Interviewer: What surface does this minibinder cover?

Designer: A largely helical patch on phosphatidylinositol mannoside acyltransferase from Actinomycetota, rich in aromatic side chains and leucines, with acidic residues and loops nearby. The binder has 65 residues in two helices. All structures and effects here are computed predictions, with no binding measurements behind them.

Interviewer: The target sequence is: MTSAQVVDGFSEEGYERIAEALRAGNGAILALPHMGSWEWAAYWLVLHHEVPVGCVVEALEPPELFEWYRSFRTSIGIKVVGLGPSAGTEVLAMLRENRAVCLPSDRHVGGAGVEVEFFGEQTTLPAGLATLALRTGAPLLPIAVYDHPGGCHGVVRPAIPAERQGRFRDDVARVTQHLAGEMEVLIARAPEQWHMLQPNWPSDQVIAGGPEPDAVPGADG

The starting binder is: SELKERARKALREFIKILEESIEEYKRELEEAEKSGDIKRAKYVRSLIVKYKFIRKMFRLLLRSL

Each design is compared with the baseline, the best binder so far. What comes of changing the binder's lysine 56 to arginine and methionine 57 to lysine?

Designer: The pair is predicted to be tolerated, without gain, so the baseline stays. Position 57 trades packing on target Trp40 for a salt bridge with target Glu39, while position 56 loses its hydrogen bond to the backbone of target Pro149. These effects may cancel.

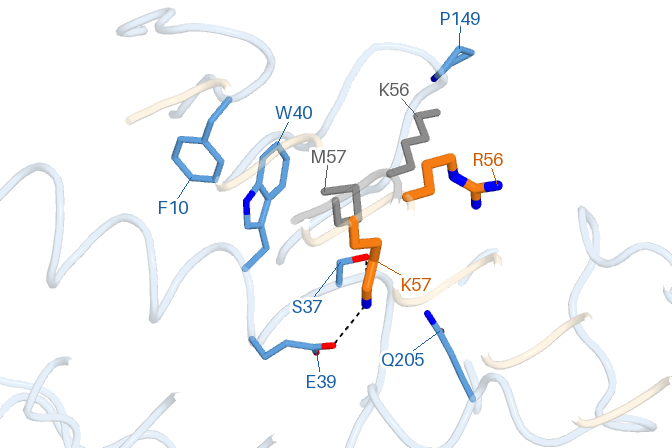
Methionine 57 to lysine and lysine 56 to arginine, with old side chains gray, new ones orange, and target residues including Glu39, Trp40 and Pro149 blue. Only one of the repeated predictions is pictured each time, with dashes for its possible hydrogen bonds; a bond that most other predictions lack is treated as absent in the text.

Interviewer: Leucine 3 to arginine, with tyrosine 43 to tryptophan?

Designer: This design is predicted to bind worse, and has no reliable placement. Binder Leu3 rests against target Leu47 and Ile76, a greasy spot that probably suits a charge poorly. Binder Tyr43 has no steady contact, but its replacement could also matter.

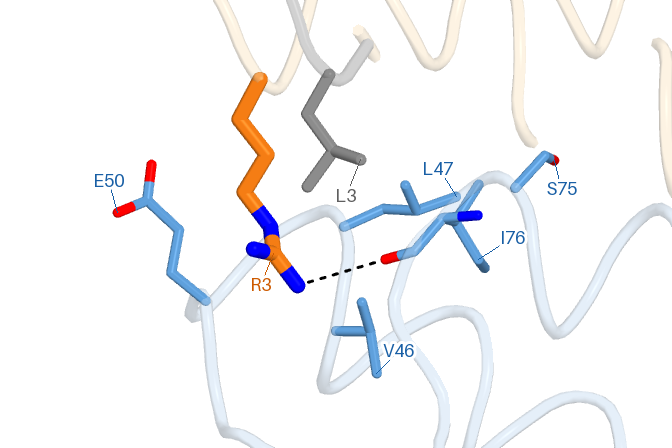
Leucine 3 to arginine, with target Leu47 and Ile76.

Interviewer: What about leucine 11 to isoleucine and phenylalanine 53 to arginine?

Designer: Together they are predicted to boost binding, and both enter the baseline. Position 11 still touches target Phe72. Where the phenylalanine only grazes the target, the arginine hydrogen-bonds to target Ser37 and lies against Trp201 and Pro202. Its long stem and polar tip may suit that mixed surface, though neither change is isolated.

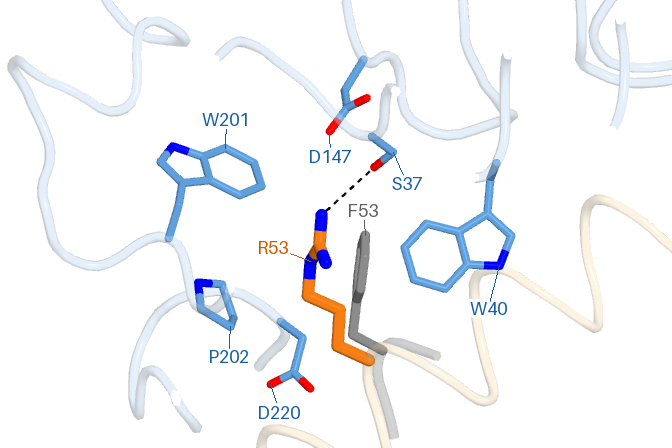
Phenylalanine 53 to arginine, with target Ser37, Trp201 and Pro202.

Interviewer: Tyrosine 51 to leucine, plus serine 64 to asparagine?

Designer: That is predicted to destabilize the complex greatly. Position 51 keeps target Leu65, and position 64 keeps target Phe10 while adding Gly9. However, the binder shifts, parting its Arg53 from target Ser37 and its Phe58 from target Trp40. The local contacts don't explain why.

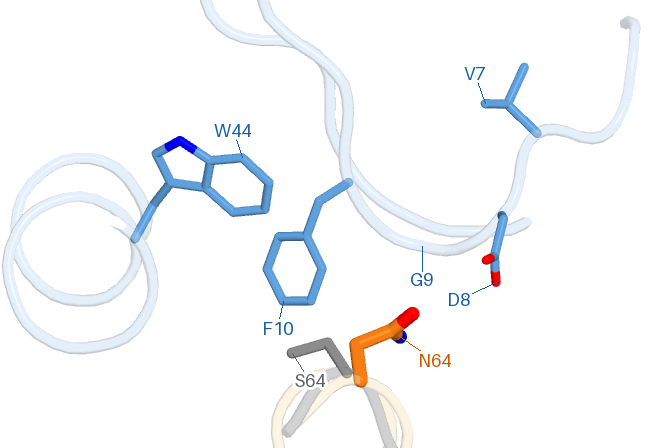
Serine 64 to asparagine, with target Gly9 and Phe10.

Interviewer: And alanine 10 to lysine with phenylalanine 58 to tyrosine?

Designer: They are predicted to be very damaging, leaving the binder's position uncertain. Binder Ala10 sits against target Phe72, and binder Phe58 among target Trp40, Tyr43, Tyr69 and Phe72. Burying either a charge or a hydroxyl among those rings could be costly.

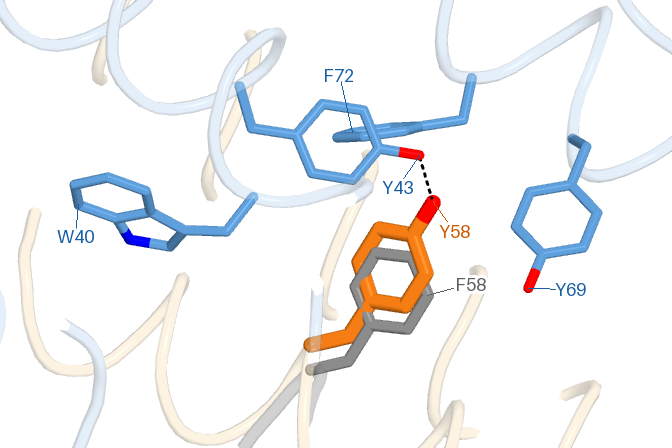
Phenylalanine 58 to tyrosine, with target Trp40, Tyr43, Tyr69 and Phe72.

Interviewer: How do phenylalanine 14 to isoleucine and lysine 52 to tyrosine fare?

Designer: Binding is predicted to be far worse, with no dependable arrangement of the complex. Binder Phe14 covers target Leu65 and Trp68, whereas binder Lys52 has no steady partner, so losing the ring is the likelier cause.

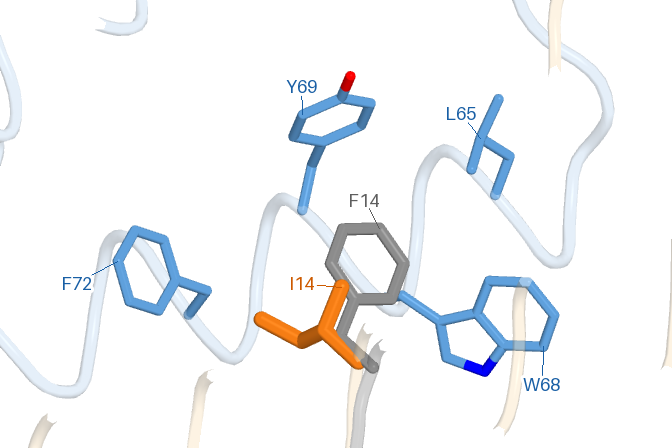
Phenylalanine 14 to isoleucine, overlaid on the earlier pose, with target Leu65 and Trp68.

Interviewer: Leucine 61 to methionine and arginine 63 to tyrosine?

Designer: These are computed to be strongly unfavorable. Position 61 keeps target Tyr43 but exchanges Phe10 and Trp44 for Trp40, and the new tyrosine only brushes target Val6 and Val7. The binder moves and loses its hydrogen bond to target Ser37. Branched leucine may fit this spot more snugly.

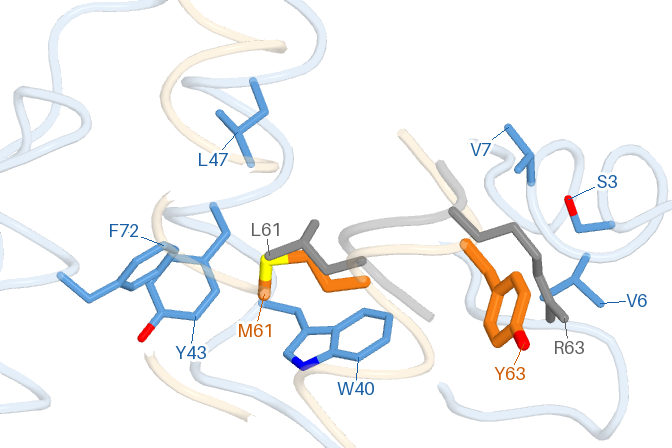
Leucine 61 to methionine and arginine 63 to tyrosine, with target Val6, Val7, Trp40 and Tyr43.

Interviewer: What of lysine 42 to arginine with lysine 56 to arginine?

Designer: This design is predicted to bind better and becomes the baseline. Position 42 has no steady contact either way, and binder Arg56 merely skims target His148 and Pro149, which explains little. The benefit may be indirect: binder Tyr51 gains a hydrogen bond to target Glu64, and binder Phe58 reaches target Trp68.

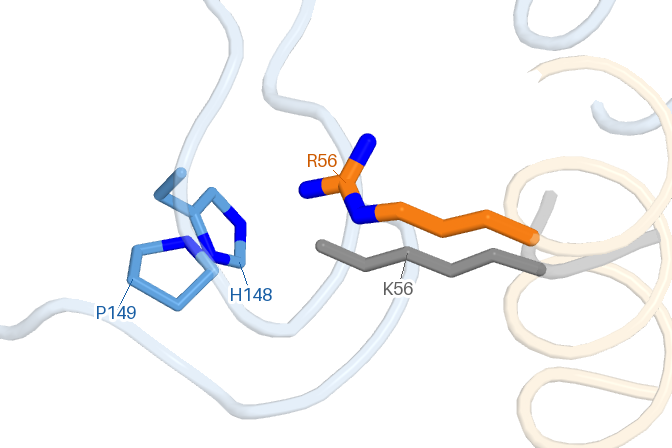
Lysine 56 to arginine, with target His148 and Pro149.

Interviewer: Lysine 4 to methionine, alongside phenylalanine 58 to isoleucine?

Designer: They are predicted to diminish binding sharply. Position 4 hardly meets the target in either form. Binder Phe58 touches target Trp40, Tyr43, Trp68, Tyr69 and Phe72, but isoleucine retains only Trp40, apparently too short to span the cluster.

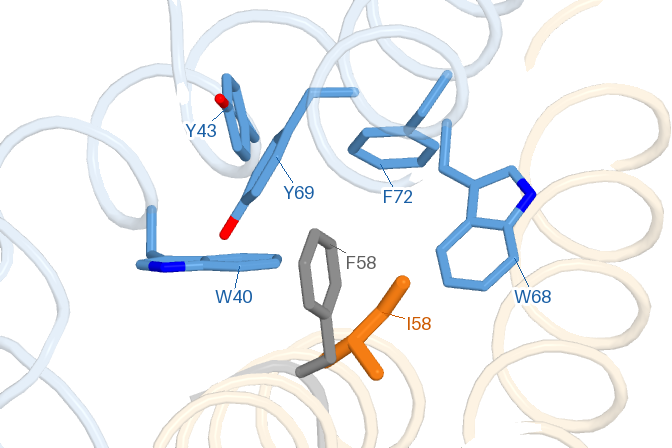
Phenylalanine 58 to isoleucine, with target Trp40, Tyr43, Trp68, Tyr69 and Phe72.

Interviewer: Tyrosine 51 to arginine and leucine 61 to arginine?

Designer: The pair is predicted to be severely damaging, and no convincing placement emerges. Binder Tyr51 lies on target Pro62 and Leu65 while bonding to Glu64, and binder Leu61 nestles against target Phe10, Tyr43 and Trp44. Both changes put charge into largely hydrophobic packing, a plausible penalty.

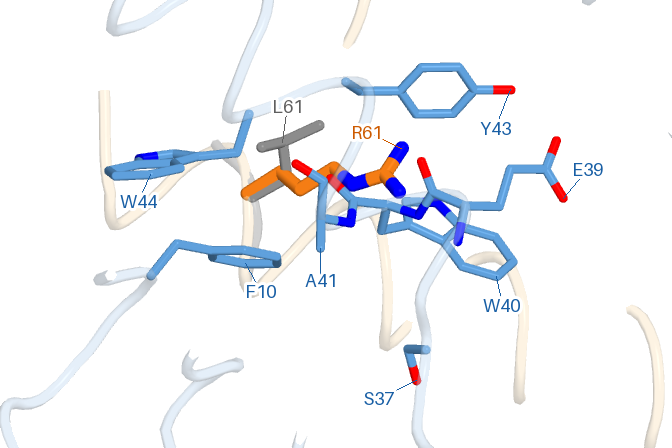
Leucine 61 to arginine, overlaid on the earlier pose, with target Phe10, Tyr43 and Trp44.

Interviewer: How about phenylalanine 58 to methionine and leucine 60 to alanine?

Designer: That design is predicted to bind far worse. Of the target's aromatic cluster, methionine holds only Trp40, as isoleucine does, suggesting that hydrophobicity alone is insufficient. Alanine also weakens position 60's contact with target Gly150, so the cost may be shared.

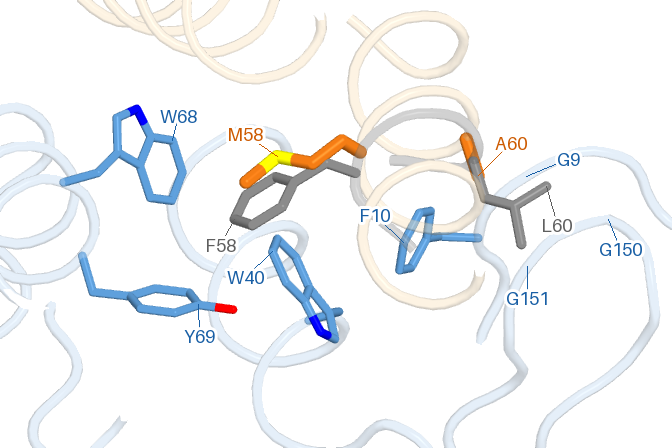
Phenylalanine 58 to methionine and leucine 60 to alanine, with target Trp40, Tyr69 and Gly150.

Interviewer: Lysine 50 to leucine, with arginine 53 to tyrosine?

Designer: The combination is computed to be unfavorable. Locally it looks reasonable: position 50 goes from grazing target Glu61 to packing against Leu65, and tyrosine keeps the bond to target Ser37 while adding Trp40. Losses elsewhere may outweigh that, as binder Phe14 leaves target Leu65 and binder Phe58 leaves target Tyr43.

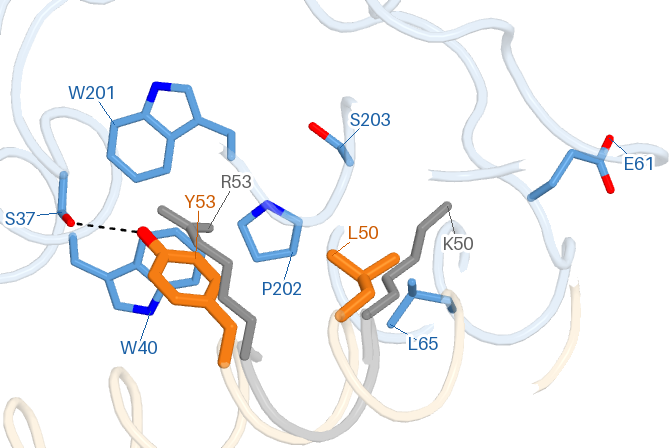
Arginine 53 to tyrosine and lysine 50 to leucine, with target Ser37, Trp40 and Leu65.

Interviewer: And isoleucine 17 to tyrosine plus leucine 65 to valine?

Designer: They are predicted to stabilize the complex, and both are kept. Position 17, previously without a steady partner, now meets target Glu64 and Trp68, while position 65 stays on target Leu47. The added aromatic packing may compensate for hydrogen bonds lost to target Glu64 and Ser37.

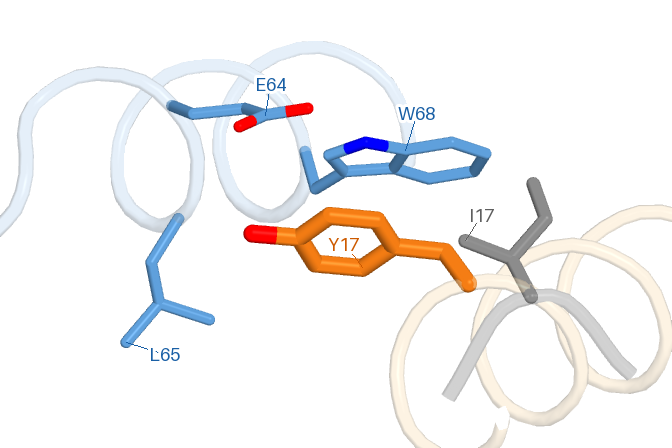
Isoleucine 17 to tyrosine, with target Glu64, Leu65 and Trp68.

Interviewer: What does isoleucine 54 to methionine do?

Designer: It is predicted to diminish binding. Methionine keeps target Leu65 and Tyr69 but loses Trp40, and binder Leu61 comes off target Trp44. The longer chain may fit awkwardly, despite new hydrogen bonds elsewhere.

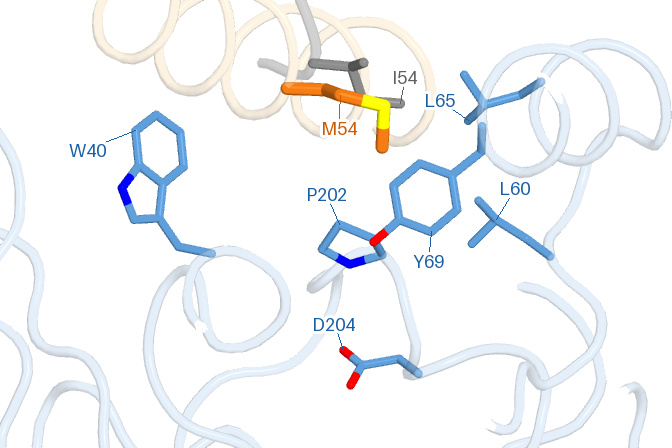
Isoleucine 54 to methionine, with target Trp40, Leu65 and Tyr69.

Interviewer: Arginine 59 to lysine?

Designer: The change is predicted to be neutral, so the baseline keeps arginine. Both residues are positive, and neither steadily engages the target.

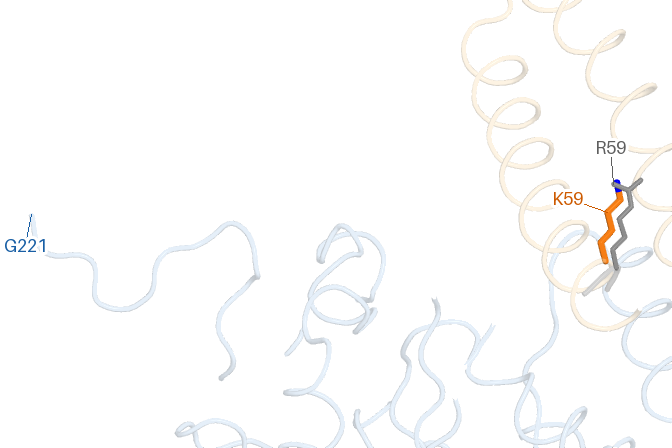
Arginine 59 to lysine, with target Gly221.

Interviewer: Isoleucine 11 to tryptophan, together with leucine 60 to tyrosine?

Designer: These are predicted to destabilize the complex severely, leaving no trustworthy pose. Binder Ile11 abuts target Phe72, and binder Leu60 abuts target Gly150. Either site may lack room for a large ring.

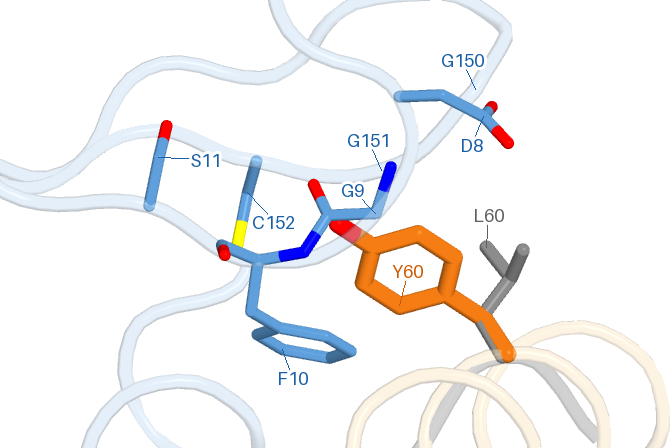
Leucine 60 to tyrosine, overlaid on the earlier pose, with target Phe10 and Gly150.

Interviewer: What do phenylalanine 14 to isoleucine and lysine 52 to tyrosine do on this baseline?

Designer: Again they are computed to be highly unfavorable. Binder Phe14 now spans target Leu65, Trp68, Tyr69 and Phe72. Isoleucine reaches only Trp68 and Phe72, and the binder shifts. Position 52 still lacks a steady contact, which points toward the missing ring without proving it.

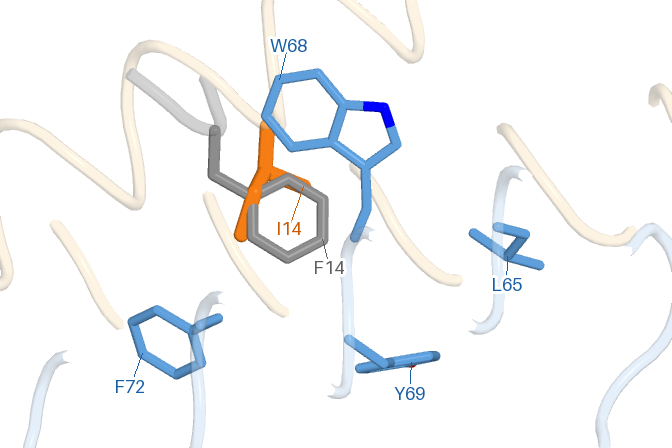
Phenylalanine 14 to isoleucine, with target Leu65, Trp68, Tyr69 and Phe72.

Interviewer: Isoleucine 54 to alanine?

Designer: This is predicted to be advantageous, and it is carried forward. Alanine gives up target Trp40 and Leu65 and scarcely reaches Tyr69. The binder resettles: its Met57 and Phe58 leave target Trp40, but its Leu61 gains target Phe72, its Ser64 meets target Trp44, and its Arg63 hydrogen-bonds to the backbone of target Gly150. A small side chain may let the whole helix sit better, consistent with methionine's result.

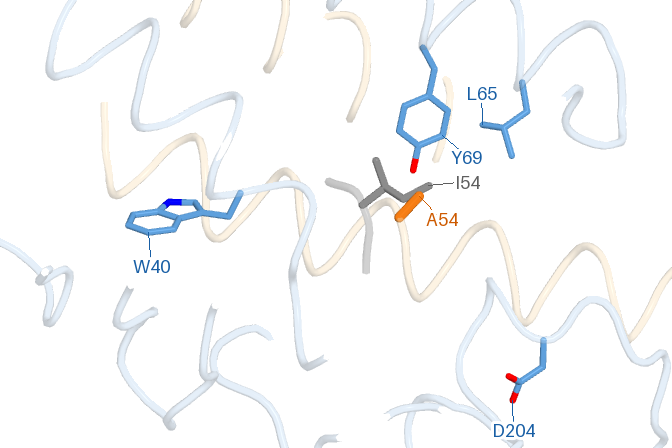
Isoleucine 54 to alanine, with target Trp40, Leu65 and Tyr69.

Interviewer: Which design is best overall?

Designer: That one, which is predicted to bind far better than the start and has a confidently modelled interface. It carries Ile11, Tyr17, Arg42, Arg53, Ala54, Arg56 and Val65.

Its sequence is: SELKERARKAIREFIKYLEESIEEYKRELEEAEKSGDIKRARYVRSLIVKYKRARRMFRLLLRSV

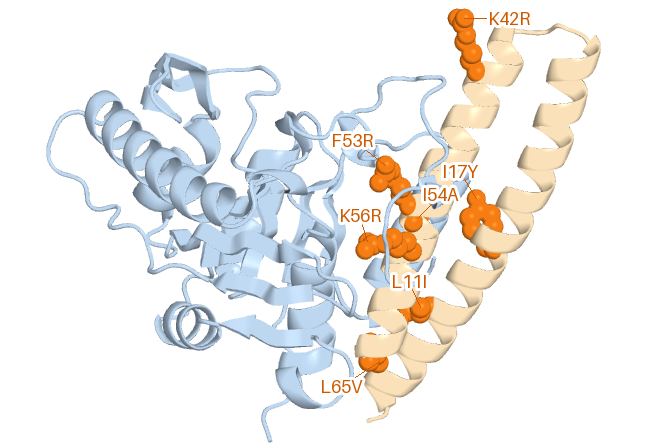
The final complex, with the target pale blue, the binder pale orange, and side chains that differ from the start as orange spheres.

Interviewer: So what does this target want from a binder?

Designer: The predictions favor phenylalanines at binder positions 14 and 58, spread across target Tyr43, Trp68, Tyr69 and Phe72. Around them, they favor the binder's aliphatic Leu3, Ala10, Ile11 and Leu61, with tyrosine at 17 against target Trp68 and arginine at 53 beside target Pro202. Position 54 does best small, the only gain traced to a single change.

Most other evidence comes from paired changes, but it argues against charges in the hydrophobic contacts, replacing either phenylalanine, and bulky rings at 11 or 60. Extra local contacts are not enough: the predictions favor side chains that let the whole interface fit.